Minibinder design against a putative RNA methyltransferase from Holdemanella

Target sequence: MLICPVCKKKLIKENKTFRCENNHSFDCAKQGYVNLSRKQTKNHGDNALMVKARTDFLEKDYYDFMRQYVKRKANGSIYLDAGCGQGYYTKEIGTNFEHSYGIDLSKEAILHASKQDKHTQYIVGSLFDMPFLDESIDCVTSIFVPLGQD

Starting binder: KLYELAIYIYNKGEPQIYKLIAEDAESPEEAIDMMVESFIKQSGLELTDKQKEALKAQVRFALEEHGLI

Structure prediction before any mutation:
């Protein structure tokens, strides 16, 4: 399902390392996420304080209705939340799937998501060059995204 | 000015797209109100005032994150 961002060959997970046939390797962080972005130097989007504040705000009961709405409409075996942020939607929706993935450019958001959701494989990466085999995902969601980002 | 966000749900078989749209809004606050109302109309959800405010907050965050406001 995952492909190498360098050579585009399939990645195989061995313990806490993803590796392609060309011996490019990508280690999972302690929290479980893996960085598959082509540029690996900068946090994109929110800082840690912004992620925490948003998370604290979202975890109030007022927001769950949107997660349940989307969850009722998402089905399949393999799920991807494209632009998953801190995993608020991903962790709830992903419980319905045998395999769950979340991708976002924000390292801080992905770090937070990985701490709270061990069912989902979280990925730091670009939505414009997503590291997934074509047609390998049953259900893809993108929640509150600008039009023209498919 | 046009403000647009979407919720995409792509299942192998039936894709669903919900658009949150505001046209000719005079302020970001007005745009957010219009976007939430367009979603409510499309979804058919009946939301409390607190749920509407929560949805507006999520829309504002998304717009700011993408540099649209």
């Amino acid at each position: 399902m995952l492909i190498c961002p360098v050579c585009k060959k399939k990645l195989i997970k061995e313990n806490k390392t993803f590796r392609c046939e060309n011996n490019h390797s990508f280690d999972c962080a302690k929290q479980g996420y893996v960085n598959l972005s082509r540029k690996q130097t900068k946090n994109h989007g929110d800082n840690a304080l912004m992620v925490k504040a948003r998370t604290d705000f979202l975890e109030k009961d007022y927001y769950d209705f949107m997660r349940q709405y989307v969850k009722r409409k998402a089905n399949g075996s393999i799920y991807l939340d494209a632009g998953c942020g801190q995993g608020y939607y991903t962790k709830e929706i992903g419980t319905n799937f045998e395999h769950s993935y979340g991708i976002d450019l924000s390292k801080e958001a992905i770090l937070h998501a990985s701490k709270q959701d061990k069912h989902t494989q979280y990925i730091v990466g670009s939505l414009f060059d997503m590291p997934f085999l074509d047609e390998s995902i049953d259900c893809v969601t993108s929640i509150f995204v600008p039009l023209g980002q498919d | 000015k046009l403000y647009e966000l979407a919720i995409y749900i792509y299942n192998k078989g039936e894709p669903q797209i919900y658009k949150l749209i505001a046209e000719d809004a005079e302020s970001p606050e007005e745009a957010i109100d219009m976007m939430v109302e367009s979603f409510i109309k499309q979804s058919g959800l009946e939301l409390t005032d607190k749920q509407k405010e929560a949805l507006k907050a999520q829309v504002r965050f998304a717009l700011e994150e993408h540099g649209l406001i």

All structures and outcomes here reflect computed predictions of the interface, and none was measured in a lab.

Trial 1. For I9T/Y10E/L45H, the predicted effect on binding was unfavorable, and the starting binder remained the working design. On the binder's first strand, I9 had rested against target V70, K73 and T141, whereas threonine reached only T141. Binder E10 kept the backbone hydrogen bond to target V140, and loop residue H45 still met target Y69. Lost nonpolar contact at position 9 was a plausible cause, though not isolated.

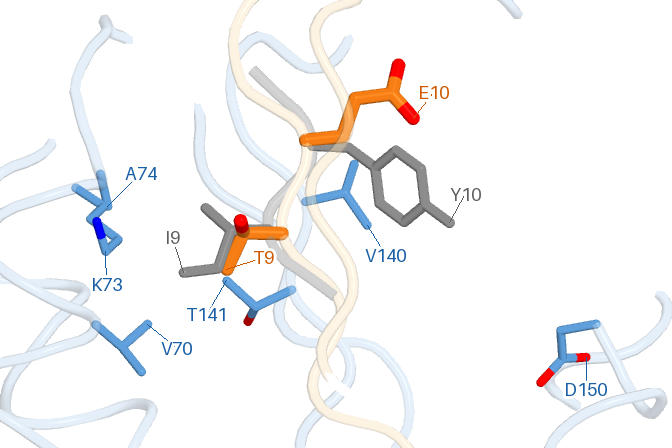
I9T and Y10E near target V70, K73, V140 and T141, with old side chains gray, new ones orange and target residues blue. Each close-up shows one of several predicted models, with close polar atoms joined by dashes; the discussion ignores those that don't recur across predictions.

Trial 2. The I7L/F61Y variant was expected to bind on par with the working design and was not kept. On the first strand, leucine added target V70 to the I143 and F144 contacts of binder I7. On the second helix, binder Y61 met target R54 as phenylalanine had. Losses elsewhere, including binder F39 against target Y69, may have offset the gain.

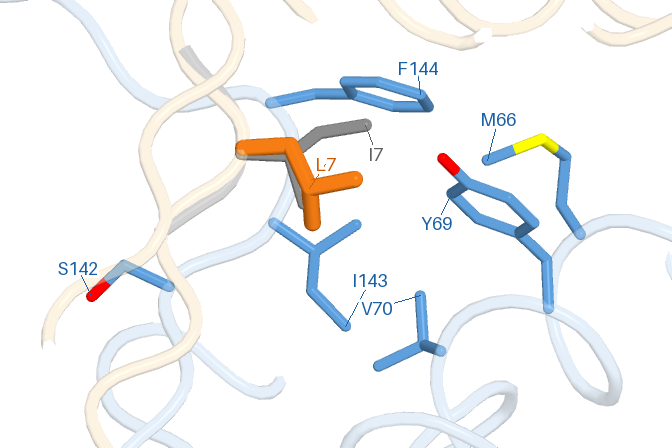
I7L among target V70, I143 and F144.

Trial 3. With A6S/Q16H/Q58L, predicted affinity stayed level, and the working design stood. Binder Q58L, on the second helix, gave up a hydrogen bond to target Y89 and contact with target L58 while gaining M66, possibly an even trade. Binder S6 kept its backbone pairing but lost target L147, and H16 on the second strand made no lasting contact.

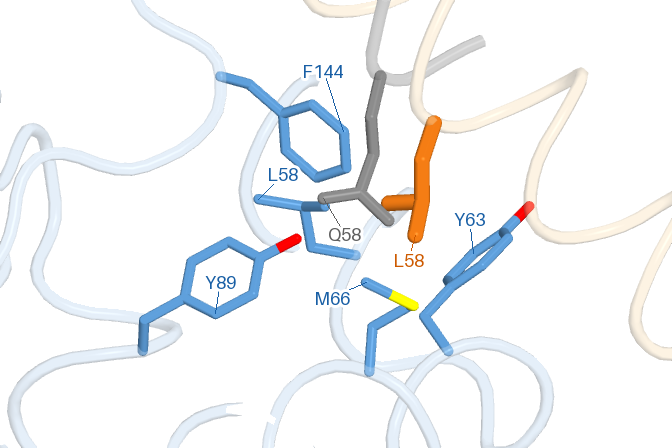
Q58L among target L58, Y63, M66, Y89 and F144.

Trial 4. Modelled binding improved after A6S/I7V/H66Y, which became the working design. Binder H66, on the second helix, had touched only target P146; tyrosine covered V145 as well. Binder S6 preserved the backbone bonds to target F144 and V145, while V7 kept target F144 but lost I143. The larger ring at 66 may have suited this nonpolar patch, although its share could not be separated.

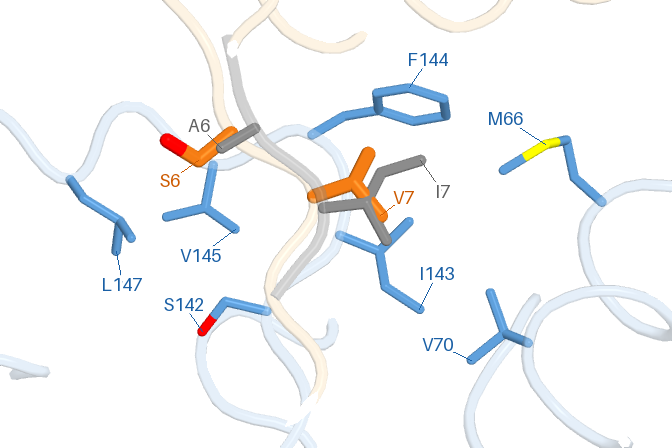
A6S and I7V beside target I143, F144, V145 and L147.

Trial 5. Versus the working design, L5I/L55F was predicted to be a far weaker binder and was dropped. Isoleucine at binder position 5 lost target V145. On the second helix, binder F55 added target Y63 and F65, but binder V59 came away from target F144. A branched side chain fitting the strand poorly, or a ring crowding the helix, could have outweighed the added contacts.

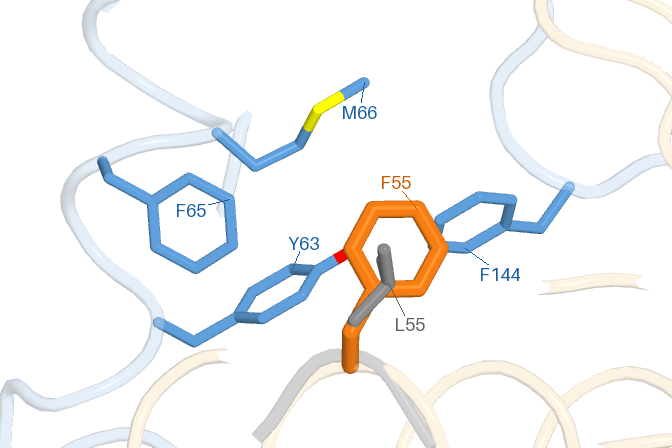
L55F among target Y63, F65, M66 and F144.

Trial 6. The computed binding verdict on L45M/Q58L/F61L was favorable, and all three were carried forward. Binder M45 reached target F65 as well as Y69, and binder L61 retained phenylalanine's contacts. Binder L58 exchanged the hydrogen bond to target Y89 for a nonpolar seat among Y63, M66 and F144. Since Q58L had also appeared in neutral trial 3, the gain may have depended on its companions.

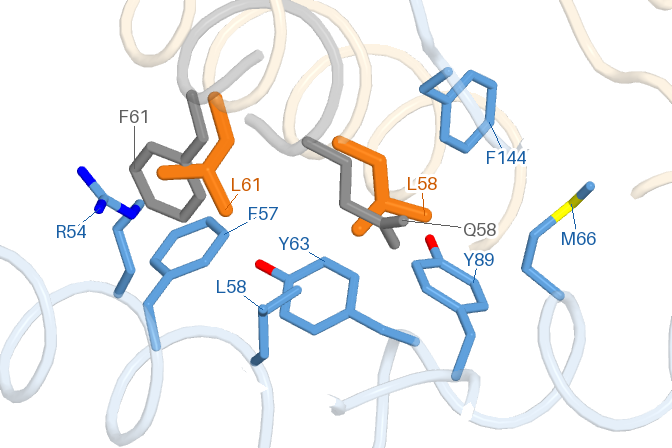
Q58L and F61L with target R54, F57, Y63, M66, Y89 and F144.

Trial 7. Y10L/A62M was expected to bind far more weakly than the working design and was discarded. Binder L10 kept the backbone bond to target V140 but lost tyrosine's packing against it. Binder M62, like alanine, only grazed target F144. The second helix also lost some contact with target Y63 and F65, but these shifts did not clearly explain so large a fall.

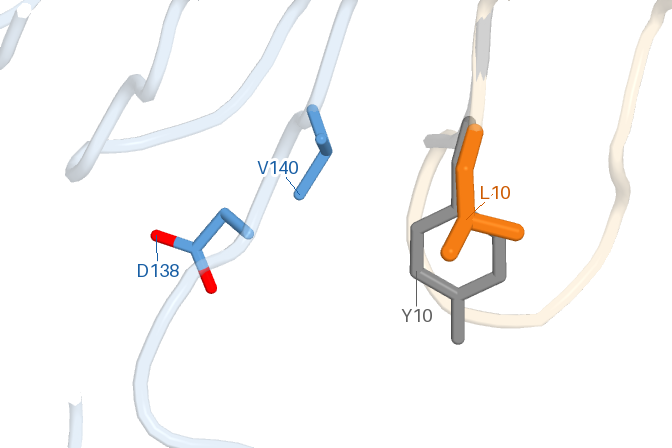
Y10L beside target D138 and V140.

Trial 8. For Y8R/L61R/Y66Q, predicted affinity fell sharply, and nothing was kept. Binder R8 lay against target S142 instead of V140, binder R61 lost target L58, and binder Q66 still met target P146. Arginine at 61 also put a positive charge beside target R54, so repulsion may have compounded the loss of nonpolar surface.

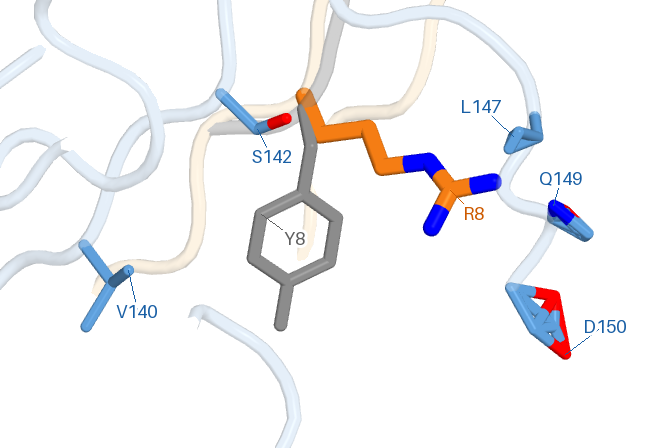
Y8R near target V140, S142, L147 and D150.

Trial 9. Computed binding improved after S38K/K50E, and both joined the working design. Binder position 38, on the first helix, had no stable target contact before or after. On the second helix, E50 just brushed target Y62, where lysine had made no lasting contact. Binder S43 gained a backbone hydrogen bond to target Y69, but the contacts offered little explanation.

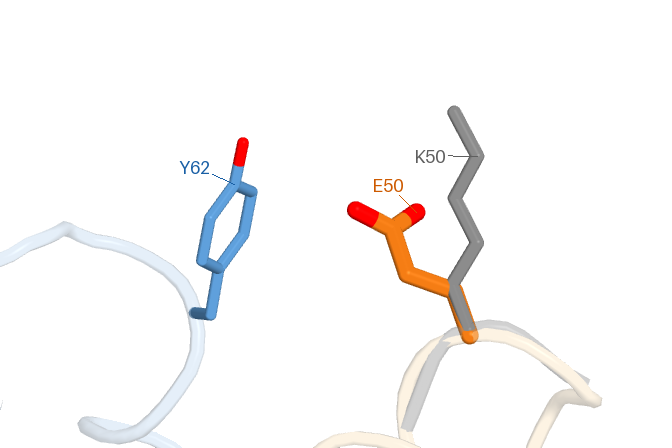
K50E near target Y62.

Trial 10. Against the working design, Y8R/I9R/Y10F was modelled as much the weaker binder and was set aside. Binder R8 formed a salt bridge with target D150. Binder R9 bonded to the backbone of target K73 but lost V70, and binder F10 lost its packing on target V140. As in trial 1, a polar residue at 9 may have been a poor substitute for isoleucine.

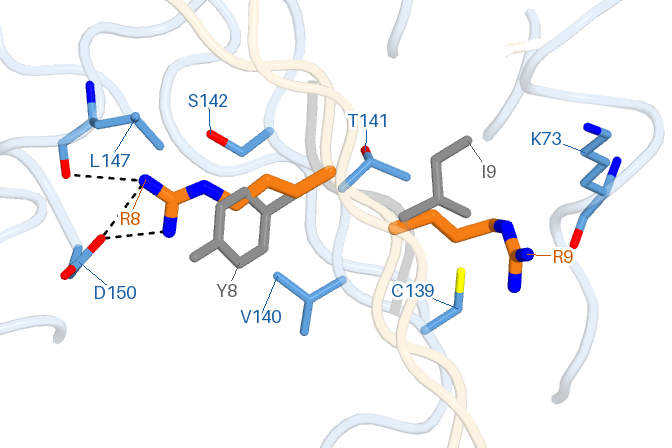
I9R and Y8R with target K73, C139, T141, S142 and D150.

Trial 11. The predicted verdict on L5M/F39N/L55I was strongly unfavorable, leaving the working design unchanged. Binder L5 had covered target F144, V145 and P146, binder F39 had met target M66, and binder L55 had met target F144. The variant could not be placed reliably on the target, so damage to this hydrophobic cluster remained only an inference.

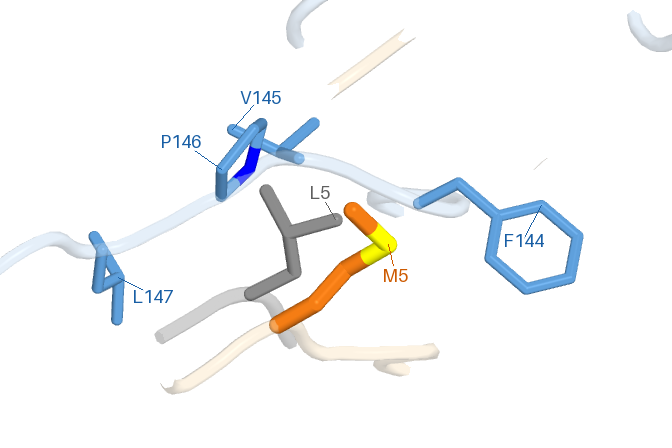
The site of L5M beside target F144, V145, P146 and L147.

Trial 12. S6A/L61F/Y66H was expected to show far weaker binding than the working design and was not adopted. All three restored starting residues. Binder A6 matched serine's contacts, but F61 lost target L58 and H66 lost target V145, while binder L5 slipped off target F144. This agreed with trials 4 and 6 in suggesting value in binder L61 and Y66, without isolating either.

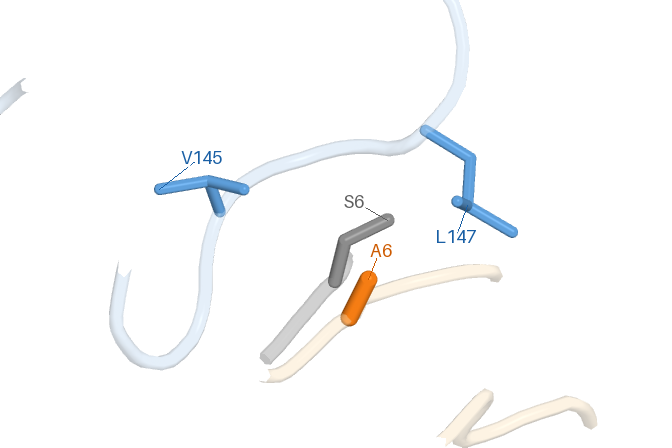
S6A beside target V145 and L147.

Trial 13. With L20V/L58F, computed affinity dropped steeply, and the pair was rejected. Binder V20, on the second strand, still touched target F144. Binder F58 gained target L58 and Y89 but lost M66, while binder A54 and A57 lost target F65 and Y63, respectively. The ring may have been too bulky for the helix to sit closely.

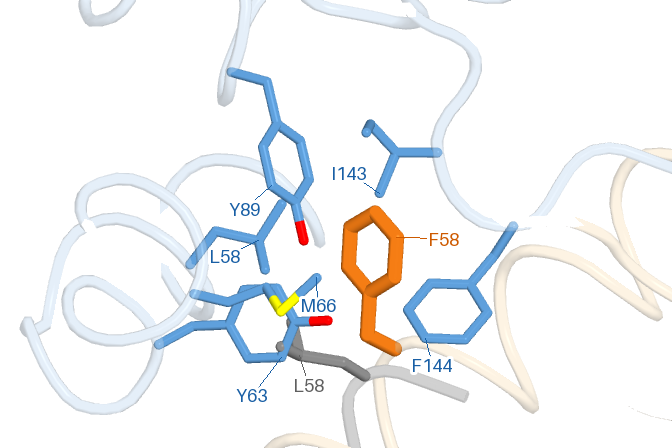
Binder L58F among target L58, Y63, M66, Y89 and F144.

Trial 14. Predicted binding remained comparable after I21T/V59I, so the working design stayed. Binder position 21, on the second strand, made no persistent target contact either way, and binder I59 lay against target F144 as valine had. The result fitted a conservative change at the interface paired with one outside it.

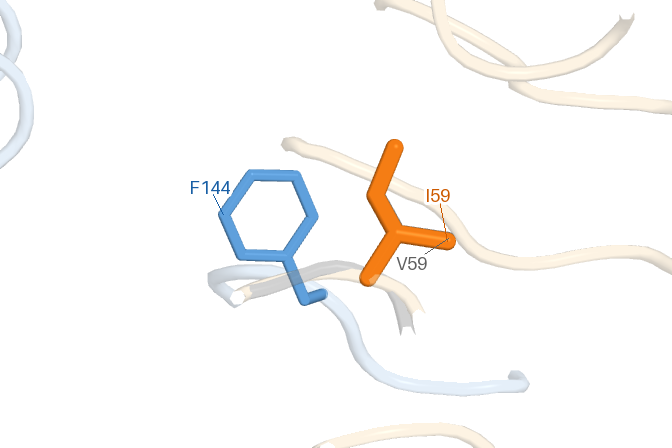
V59I beside target F144.

Trial 15. Versus the working design, A54K/L58A/E65S was predicted to bind far less well and was dropped. Binder A58 kept target Y63 but lost M66 and F144, and binder K54 lost target F65. Binder S65 removed a negative charge near target D46 and D104, but any relief was apparently outweighed by the lost hydrophobic packing.

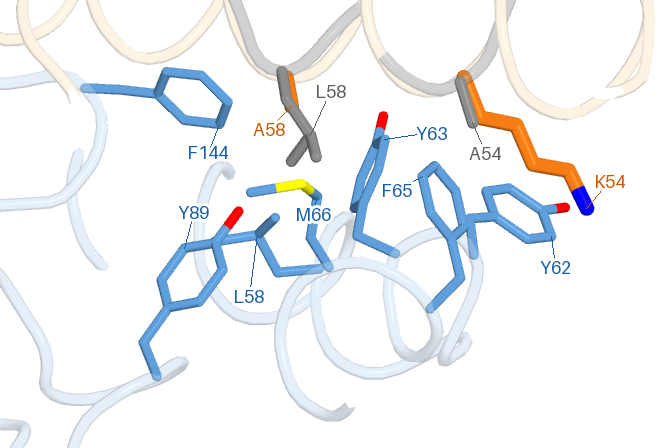
Binder L58A and A54K with target Y62, Y63, F65, M66 and F144.

Trial 16. For P15S/K19R/L68M, the modelled binding verdict was favorable, and all three were kept. On the second strand, binder K19 had lacked a stable contact; arginine formed a salt bridge with target D150 and a hydrogen bond to the G148 backbone. Binder loop residue M68 settled against target P146, which leucine had only skimmed, while position 15 stayed out of contact. Either new interaction could have contributed.

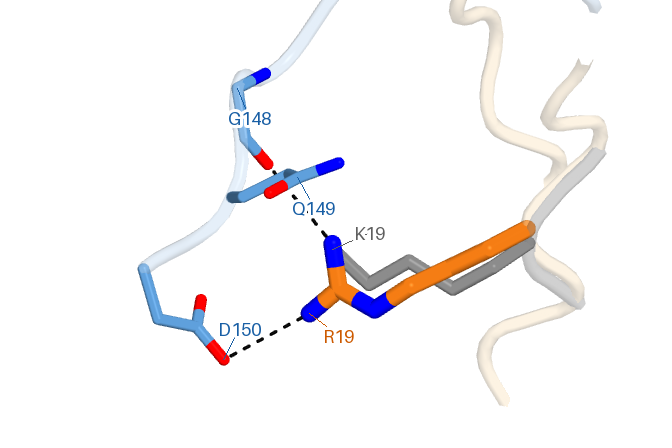
K19R near target G148, Q149 and D150.

The best design came from trial 16 and carried A6S/I7V/P15S/K19R/S38K/L45M/K50E/Q58L/F61L/H66Y/L68M. It was predicted to bind far better than the start, with a confidently modelled interface.

Final binder: KLYELSVYIYNKGESQIYRLIAEDAESPEEAIDMMVEKFIKQSGMELTDEQKEALKALVRLALEEYGMI

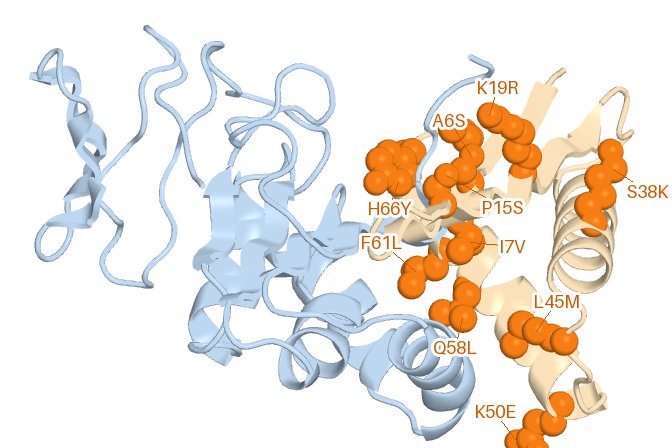
The whole final complex, with the target pale blue, the binder pale orange and side chains that differ from the start as orange spheres.

The predictions favored a binder whose first strand paired, through the backbone at positions 6, 8, 10 and 12, with the target stretch from D138 to V145. They also favored aliphatic side chains at binder positions 5, 7, 20, 55, 58 and 59, enclosing target F144. Because changes came in groups, individual preferences remained inferences: isoleucine at binder 9, tyrosine at 8, 10 and 66, leucine at 58 and 61, methionine at 45 and 68, and arginine at 19 within reach of target D150. They argued against polar residues at binder 9, phenylalanine at 55 or 58, alanine at 58, and arginine at 8 or 61. Variants that gained polar contacts while giving up packing along the first strand, or that thinned the hydrophobic face of the second helix, could be predicted to bind much more weakly.